The surface this nanobody covers is a largely helical patch on a UrcA family protein from Pseudoalteromonas, where aromatic and aliphatic side chains lie among acidic ones. All the structures and binding effects we will consider are predicted by computation, and none is measured.

Here is the target: MKKMIILIASVISIGYYLNAKASQSSFKKETEVKTFSDIYYKIETSSVSIDEIIIGATEFALTMCADRSYQEALGNTVQSCNHHFKMTKDRCASYLIKNSQRFYKDKTKVTLLTERFINCVS

And here is the starting nanobody: EVQLVESGGGLVQPGRSLTLSCAASGFTVSNYFMGWYRQAPGKQRELVAAIFLSITRYADSVKGRFTISRDNAKNSIYLQMNSLRPEDTALYYCARKWYGGGEAEYVWGQGTQVTVSS

A model of the two together, with the target as the first chain:
Amino acid sequence: MKKMIILIASVISIGYYLNAKASQSSFKKETEVKTFSDIYYKIETSSVSIDEIIIGATEFALTMCADRSYQEALGNTVQSCNHHFKMTKDRCASYLIKNSQRFYKDKTKVTLLTERFINCVS
Amino acid sequence: EVQLVESGGGLVQPGRSLTLSCAASGFTVSNYFMGWYRQAPGKQRELVAAIFLSITRYADSVKGRFTISRDNAKNSIYLQMNSLRPEDTALYYCARKWYGGGEAEYVWGQGTQVTVSS
Repeated sequence: MKKMIILIASVISIGYYLNAKASQSSFKKETEVKTFSDIYYKIETSSVSIDEIIIGATEFALTMCADRSYQEALGNTVQSCNHHFKMTKDRCASYLIKNSQRFYKDKTKVTLLTERFINCVS
Repeated sequence: EVQLVESGGGLVQPGRSLTLSCAASGFTVSNYFMGWYRQAPGKQRELVAAIFLSITRYADSVKGRFTISRDNAKNSIYLQMNSLRPEDTALYYCARKWYGGGEAEYVWGQGTQVTVSS
């Protein structure tokens, strides 16, 4: 059962990979971190830099700001969340960089760094 | 498979307390935004409380009365509801939320009923 599942998953993964590369017109590209989920995908096979963590945590934070019902339940607006982020992001990024390693492989540490950044910009 | 199972609901008098539990399987709760939502008859589902690692958030209507917590060893979250009011009567849902794909993605439990009446 496990061997048959692995074989099927390998075929599906190859097809998915080739289809994804069609939009980018190449293969053998490293995972580009655009979203917070990309960090967790990349860490499965490689390490992530503190800069990549900040990129993904930024996407996470801005998506959270855009969640109107969540912000309104907390007494905020989308606009007030975005404004506060804009005013604090550089200081919070600098603080994180100063107090962290260059690269990480540990998912728990990446999650804690994301929390630290989100808490700083909130 | 990813599952959320709520428990602890019931019928209680105003001013009393209840603790809701949500047991998660198929993922680790500490890696996600977890939340309690509620839906009263004829109303839209609304956020009650949320937790992500050490960050907690509360709706204004429950602040000071409700406390969300997490037990990583039991892979569970809880809602301590104190000083219950008739207005707290609702079906309470546990939810997992993730923002890391550009939109909010939710997984919901089945809900547990809380009824506050004299």

Numbering is sequential along each chain rather than by an antibody scheme. Mutations are always in the binder, and each candidate is built on, and compared with, the best design so far.

We begin with S54T and G100S. Ser54, in CDR2, hydrogen-bonds to target Glu115 through both backbone and side chain, while Gly100, in CDR3, grazes target Thr35 and Glu59. Predicted binding is weaker. No reliable pose emerges, so contacts cannot tell us why.

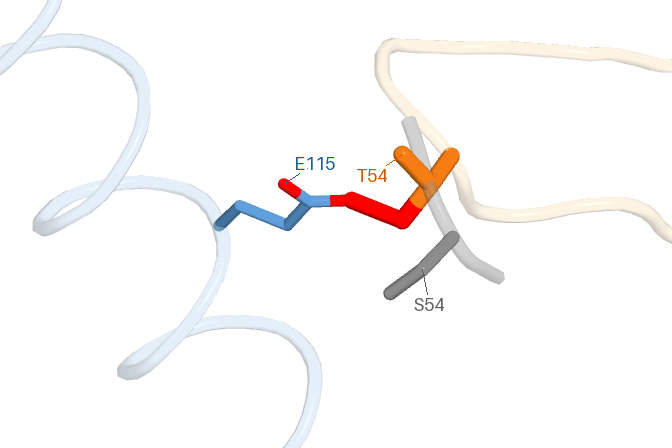
S54T is shown beside target Glu115, with the old side chain in gray, the new one in orange and target residues in blue. Throughout, dashed lines are the polar contacts of just the one model drawn; the discussion ignores those that don't recur across predictions.

Next come L53A, R57K and W98Y. In CDR2, Leu53 rests against target Thr111 and Glu115, and Arg57 against target Leu74; in CDR3, Trp98 meets target Phe36 and Phe60. This candidate comes out far behind in the prediction, with no dependable placement. Trimming Leu53 may remove useful packing.

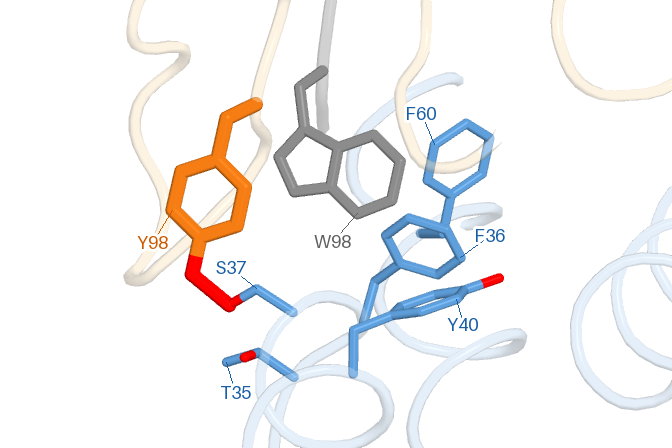
W98Y is shown with target Thr35, Phe36, Ser37, Tyr40 and Phe60.

N31S, F52H and Y106F alter CDR1, CDR2 and CDR3, at residues that only brush target Lys107, Ile118 and Asp67, respectively. The combination is computed to be unfavorable. Its pose is uncertain, and such light contacts offer little explanation.

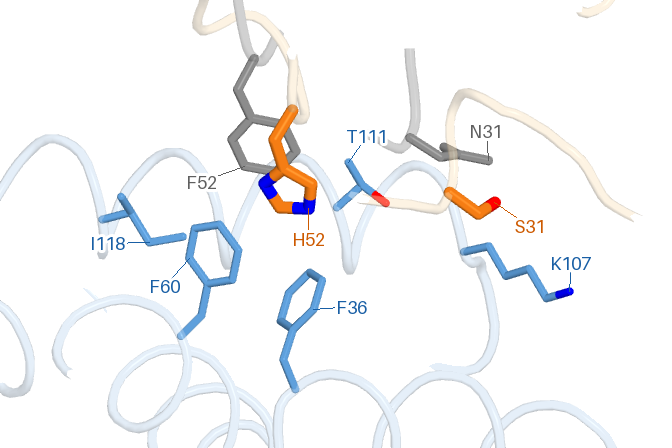
F52H and N31S appear with target Phe36, Phe60, Lys107, Thr111 and Ile118.

Now consider L53H and R57M, which replace the leucine lying on target Thr111 and Glu115 and the arginine on target Leu74. Predicted binding is much weaker, and the arrangement is unresolved. A polar ring may be a poor substitute for leucine, although the methionine could also contribute.

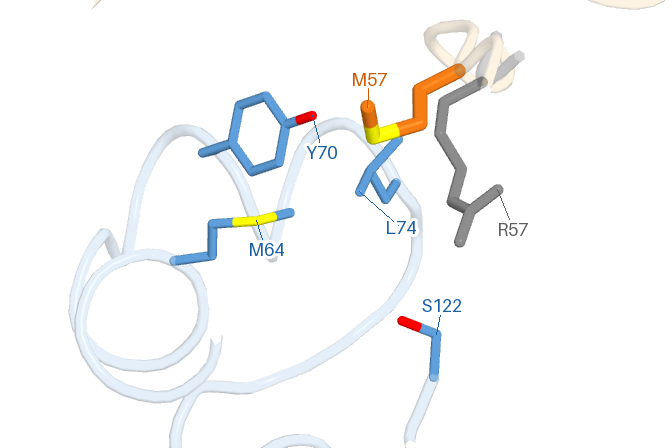
R57M is drawn with target Met64, Tyr70, Leu74 and Ser122.

Another candidate combines F33L, W98R and G100S. Phe33, in CDR1, nestles among target Phe60, Met64 and Tyr70, Trp98 contacts target Phe36 and Phe60, and Gly100 is peripheral. It falls behind in the prediction, without a trustworthy structure. Giving up both aromatic side chains may leave this hydrophobic patch poorly covered.

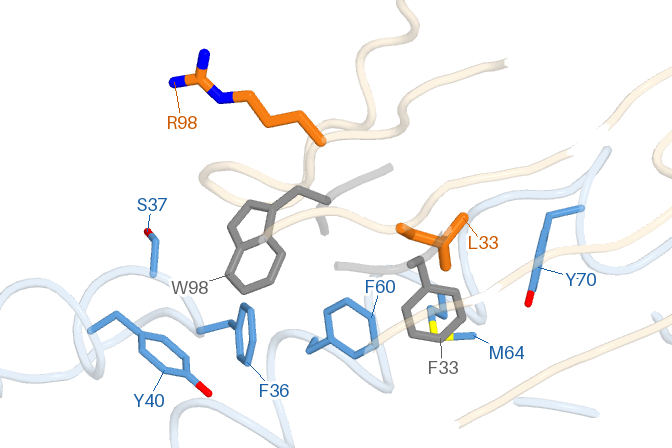
W98R and F33L appear with target Phe36, Phe60, Met64 and Tyr70.

What about L53K, I55Q and E103T? Leu53 touches target Thr111 and Glu115, its CDR2 neighbor Ile55 touches target Glu115, Ile118 and Asn119, and Glu103 in CDR3 has no lasting partner. The set is computed to be strongly unfavorable. With no clear pose, we can only suspect that CDR2 needs nonpolar packing here, even beside a glutamate.

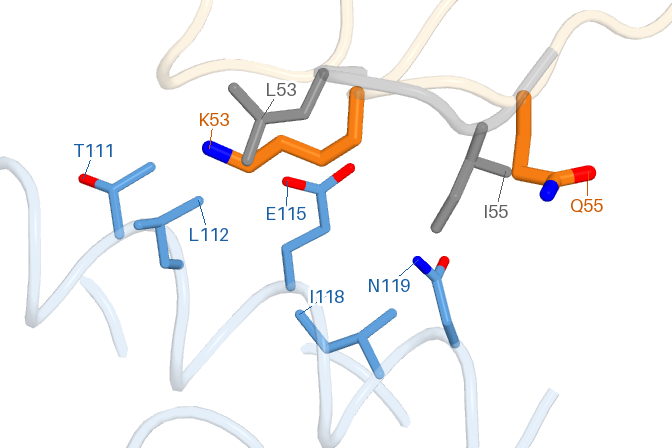
I55Q and L53K are shown with target Thr111, Glu115, Ile118 and Asn119.

We turn to R57Y and Y99Q. Arg57 leans on target Leu74, while Tyr99 in CDR3 lies against target Thr63, Met64 and Asp67, hydrogen-bonding to the aspartate. The prediction puts this pair far behind. Lost tyrosine contacts might matter, but the geometry is too uncertain to say.

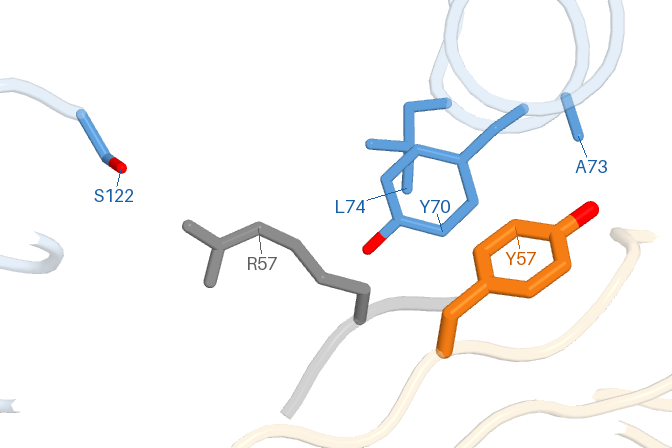
R57Y appears with target Tyr70, Ala73, Leu74 and Ser122.

F33L and I55Y remove the ring facing target Phe60, Met64 and Tyr70, and add one where Ile55 meets target Glu115, Ile118 and Asn119. The result is weaker predicted binding and no settled pose. Both sites remain largely hydrophobic, which suggests that shape matters too.

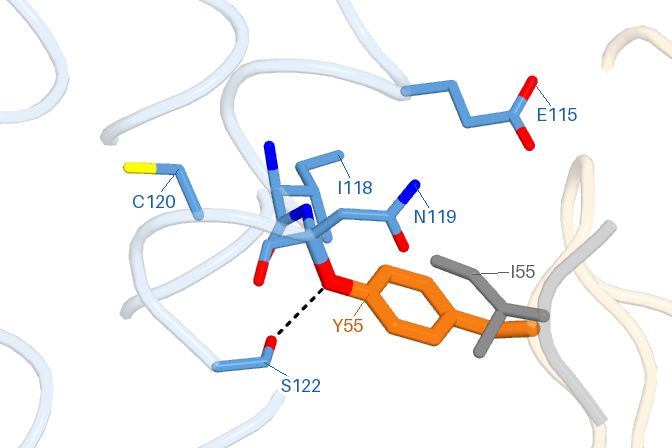
I55Y is drawn with target Glu115, Ile118 and Asn119.

Then we have F52T and Y99W. Phe52 just reaches target Ile118, and Tyr99 engages target Thr63, Met64 and Asp67. Together they are computed to be very unfavorable. The binder cannot be placed reliably; either the missing ring at 52 or the larger one at 99 could be responsible.

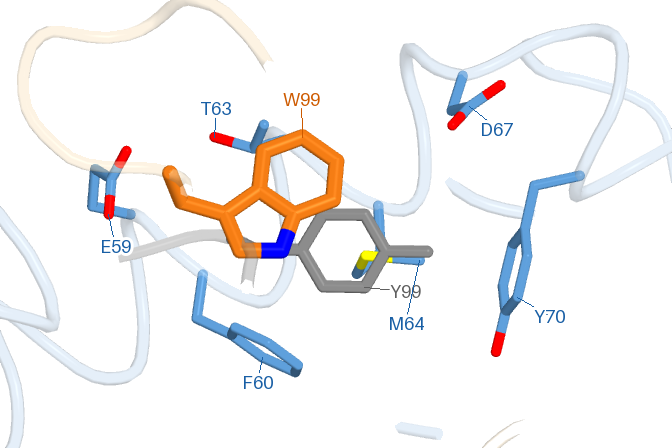
Y99W is shown with target Phe60, Thr63, Met64 and Asp67.

Take N31E, R57K and W98R. Asn31 skims target Lys107, Arg57 contacts target Leu74, and Trp98 sits against target Phe36 and Phe60. Predicted binding is much stronger, and all three mutations enter the best design so far.

Glu31 now lies on target Tyr40, though close to the like charge of target Glu44. Lys57 keeps the contact with target Leu74, Arg98 has no steady partner, and Tyr99 gains target Phe36. Perhaps removing tryptophan lets its neighbors settle differently. Yet R57K and W98R have each appeared in losing candidates, and N31E is not tested alone, so the credit belongs to the combination.

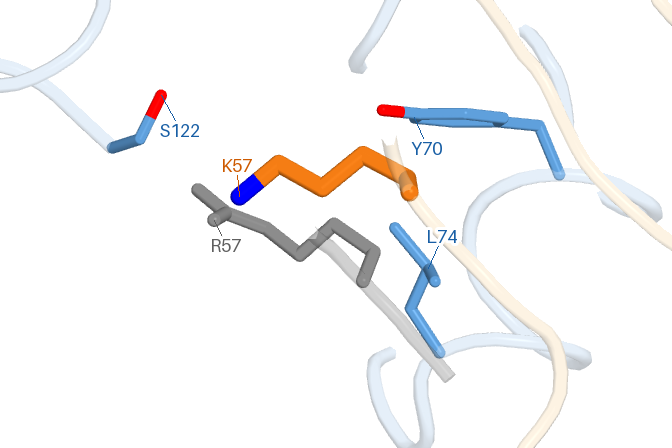
R57K appears with target Tyr70, Leu74 and Ser122.

On this new background come S54R, I55V and G100H. Ser54 hydrogen-bonds to target Glu115, Ile55 touches target Glu115 and Ile118, and Gly100 grazes target Glu59. The candidate lands far behind in the prediction, lacking a credible pose. Arginine's charge may not make up for serine's compact hydrogen-bonding geometry.

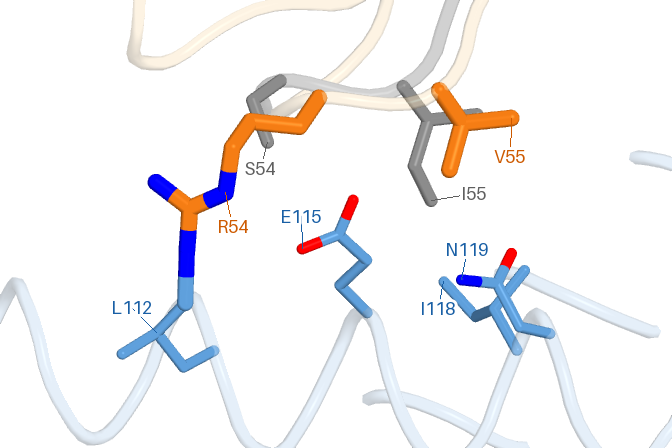
I55V and S54R are drawn with target Leu112, Glu115, Ile118 and Asn119.

Next are F33W and K97F. Phe33 contacts target Phe60 and Tyr70; Lys97, in CDR3, rests on target Thr63 and forms a salt bridge with target Asp67. Predicted binding weakens, and the pose shifts. Trp33 meets target Phe60 and Met64, Phe97 takes up target Tyr70, and Leu53 loses target Phe36 and Thr114. The bulkier rings plausibly push the binder out of register.

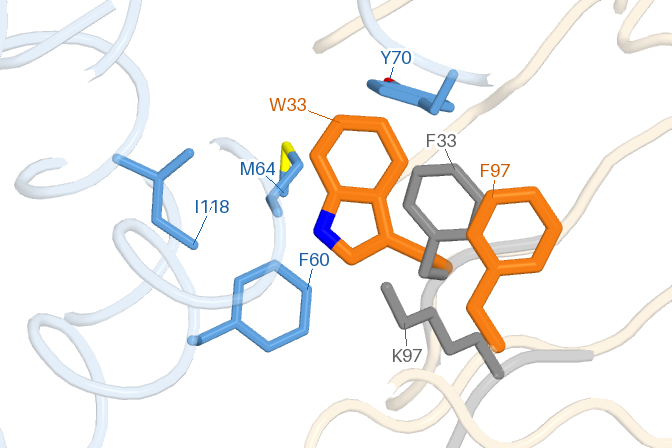
F33W and K97F appear with target Phe60, Met64, Tyr70 and Ile118, the old binder overlaid on the new pose.

E31N and F52L restore one starting residue and remove a ring. Glu31 lies on target Tyr40, and Phe52, in this background, is seated against target Phe36, Phe60 and Ile118. The pair is computed to be strongly unfavorable, with no reliable structure. Either the glutamate or the aromatic packing, or both, may support the current arrangement.

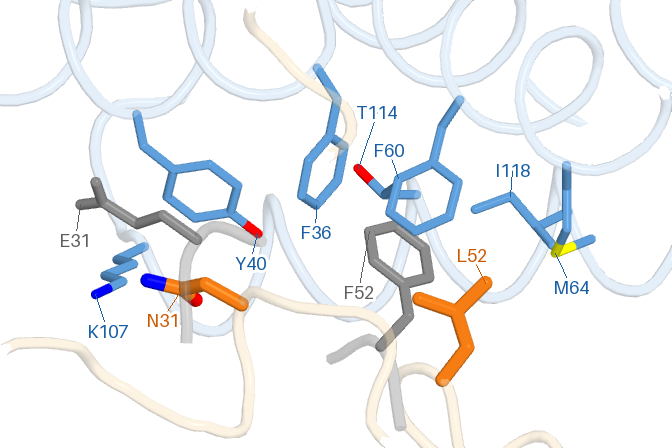
F52L and E31N are shown with target Phe36, Tyr40, Phe60 and Ile118.

With S54Y and I55R, we replace the serine bonded to target Glu115 and the isoleucine on target Glu115 and Ile118. Binding is predicted to be much weaker. Tyr54 touches target Glu115 without hydrogen bonds, Arg55 bonds to target Asn119, and Leu53 loses target Phe36. The new polar contact apparently cannot repay those losses.

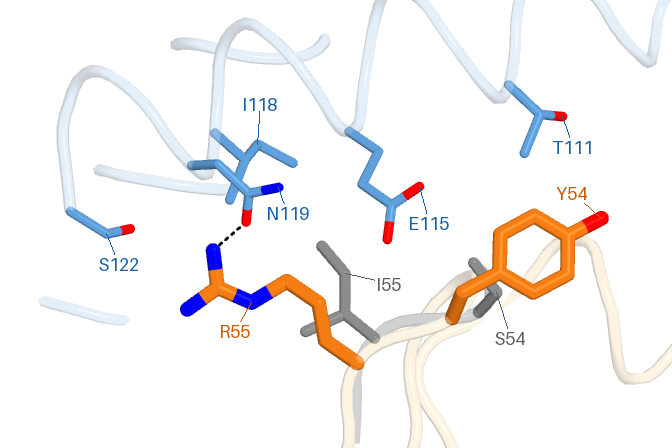
I55R and S54Y appear with target Thr111, Glu115, Ile118 and Asn119.

A59M and G100Y enlarge small residues at the rim, where Ala59 of CDR2 brushes target Ala73 and Gly100 brushes target Glu59. This candidate comes out behind in the prediction. Met59 only skims target Ala73 and Leu74, and Tyr100 finds no stable partner. Tyr99 leaves target Phe36 for target Met64 and Asp67, so the added bulk may rearrange CDR3 while offering little packing itself.

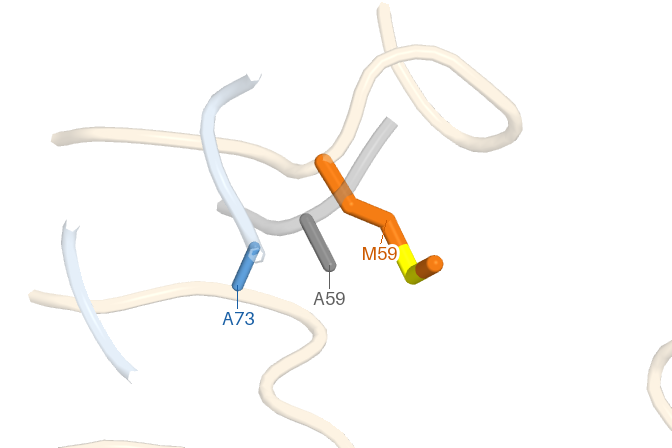
A59M is drawn beside target Ala73.

Consider K57W, Y99V and G101Y. Lys57 touches target Leu74, Tyr99 covers target Phe36, Ser37 and Phe60, and Gly101 in CDR3 makes no persistent contact. Predicted binding drops sharply. The complex is too poorly defined to reveal a cause.

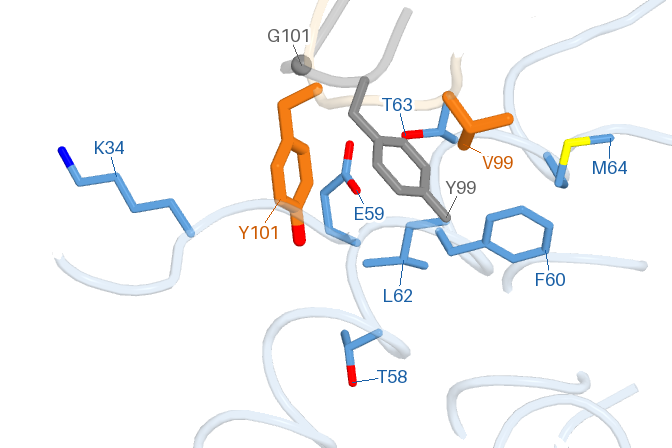
Y99V and G101Y are shown with target Glu59, Phe60, Leu62 and Thr63.

Now come S54Y, K97H and Y99K. Ser54 bonds to target Glu115, Lys97 pairs with target Asp67, and Tyr99 lies on target Phe36, Ser37 and Phe60. The computed effect is unfavorable. In a shifted pose, Tyr54 meets target Tyr40 and Thr111, His97 meets target Tyr70, and Lys99 has no steady contact. Leu53 loses target Thr111, Thr114 and Glu115, suggesting that CDR2 has slipped from its anchor.

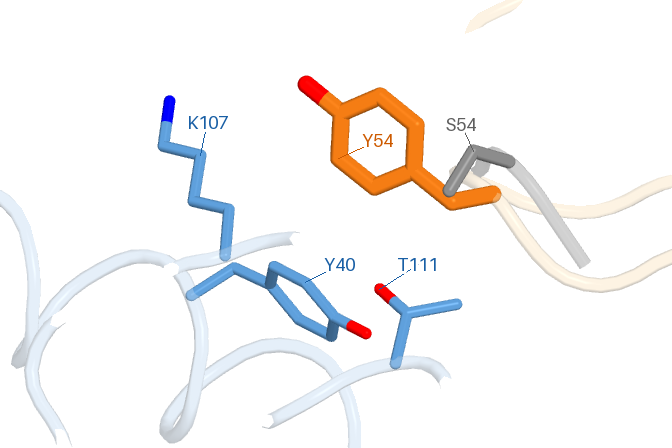
S54Y appears with target Tyr40, Lys107 and Thr111, the old binder overlaid on the new pose.

K97V and Y99D revisit the lysine that touches target Thr63 and pairs with target Asp67, and the tyrosine on target Phe36, Ser37 and Phe60. This candidate comes out ahead in the prediction and becomes the best design so far.

Val97 keeps target Thr63 without the salt bridge. Asp99 rests on target Leu62 and makes a backbone hydrogen bond with target Thr63. Elsewhere, Glu31 gains a hydrogen bond to target Ser37, and Phe33 gains packing against target Thr63. Shorter side chains may let CDR3 and CDR1 sit more snugly, though we cannot separate the two mutations.

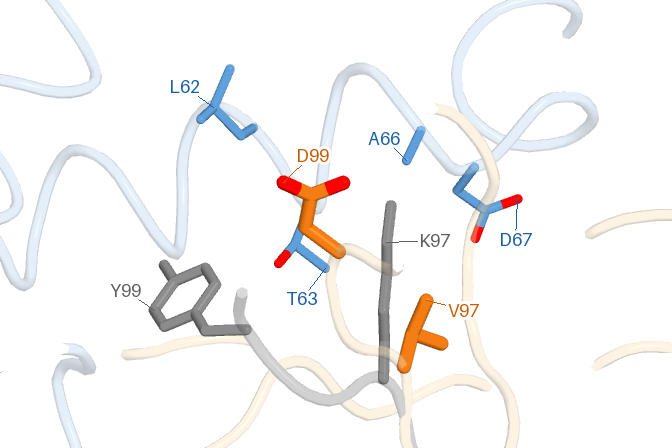
Y99D and K97V appear with target Leu62, Thr63, Ala66 and Asp67, the old binder overlaid on the new pose.

From there we move to F33L, A50H and E103L. Phe33 contacts target Phe60, Thr63, Met64 and Tyr70, Ala50 in CDR2 touches target Tyr70, and Glu103 grazes target Ala66. Predicted binding is far weaker. His50 adds a hydrogen bond to target Asp67 and Leu103 stays peripheral, but Leu33 misses target Met64 and Tyr70, and Glu31 loses its bond to target Ser37. Thinner central packing probably outweighs the gains.

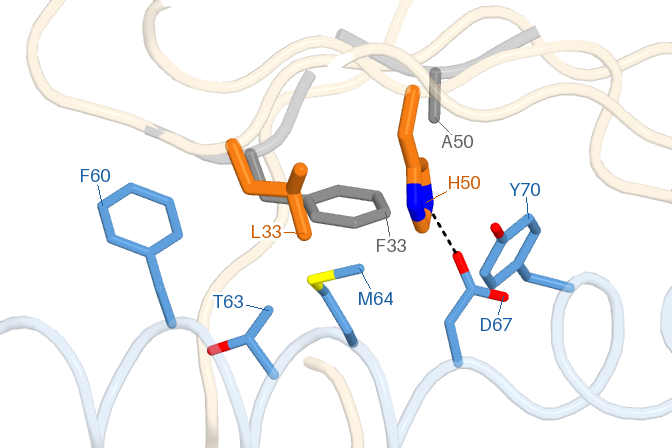
F33L and A50H are drawn with target Phe60, Thr63, Met64, Asp67 and Tyr70.

The best design overall therefore carries N31E, R57K, K97V, W98R and Y99D. Its interface is confidently modelled, and its predicted binding is much stronger than that of the starting nanobody.

Here is its sequence: EVQLVESGGGLVQPGRSLTLSCAASGFTVSEYFMGWYRQAPGKQRELVAAIFLSITKYADSVKGRFTISRDNAKNSIYLQMNSLRPEDTALYYCARVRDGGGEAEYVWGQGTQVTVSS

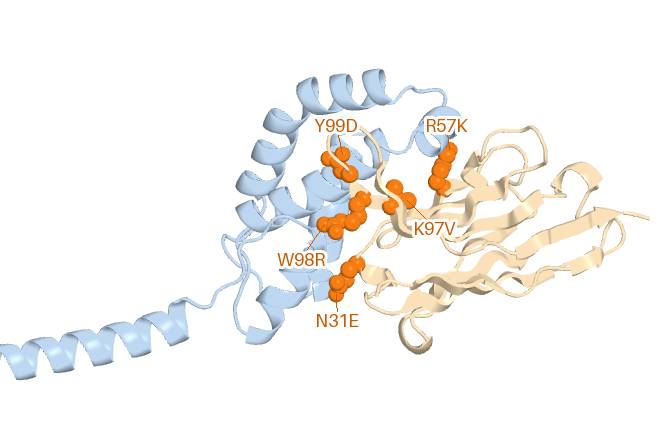
The whole final complex shows the target in pale blue, the binder in pale orange and the side chains that differ from the start as orange spheres.

So what does this target want? The predictions favor an aromatic center, with binder Phe33 and Phe52 against target Phe60, Met64 and Tyr70. Beside it, they favor aliphatic Leu53 and Ile55 flanking a small hydrogen-bonding residue, Ser54, which holds target Glu115. Every candidate altering one of these five binder positions falls behind, although always with other mutations present.

Around that center, the favored combination has binder Glu31 bonding to target Ser37, Lys57 lying on target Tyr70, and compact Val97 and Asp99 near target Thr63, with arginine between them. Neither an aromatic residue at 98 or 99 nor a salt bridge from 97 appears essential. Target Asp67 takes hydrogen bonds from binder Tyr37 and Tyr106, while binder Leu47 and Ala104 add backbone hydrogen bonds with target Ser69 and Ala66, respectively.

The predictions argue against resizing the central phenylalanines, putting polar side chains at 53 or 55, crowding position 54, and adding bulk at the rim where it finds no partner.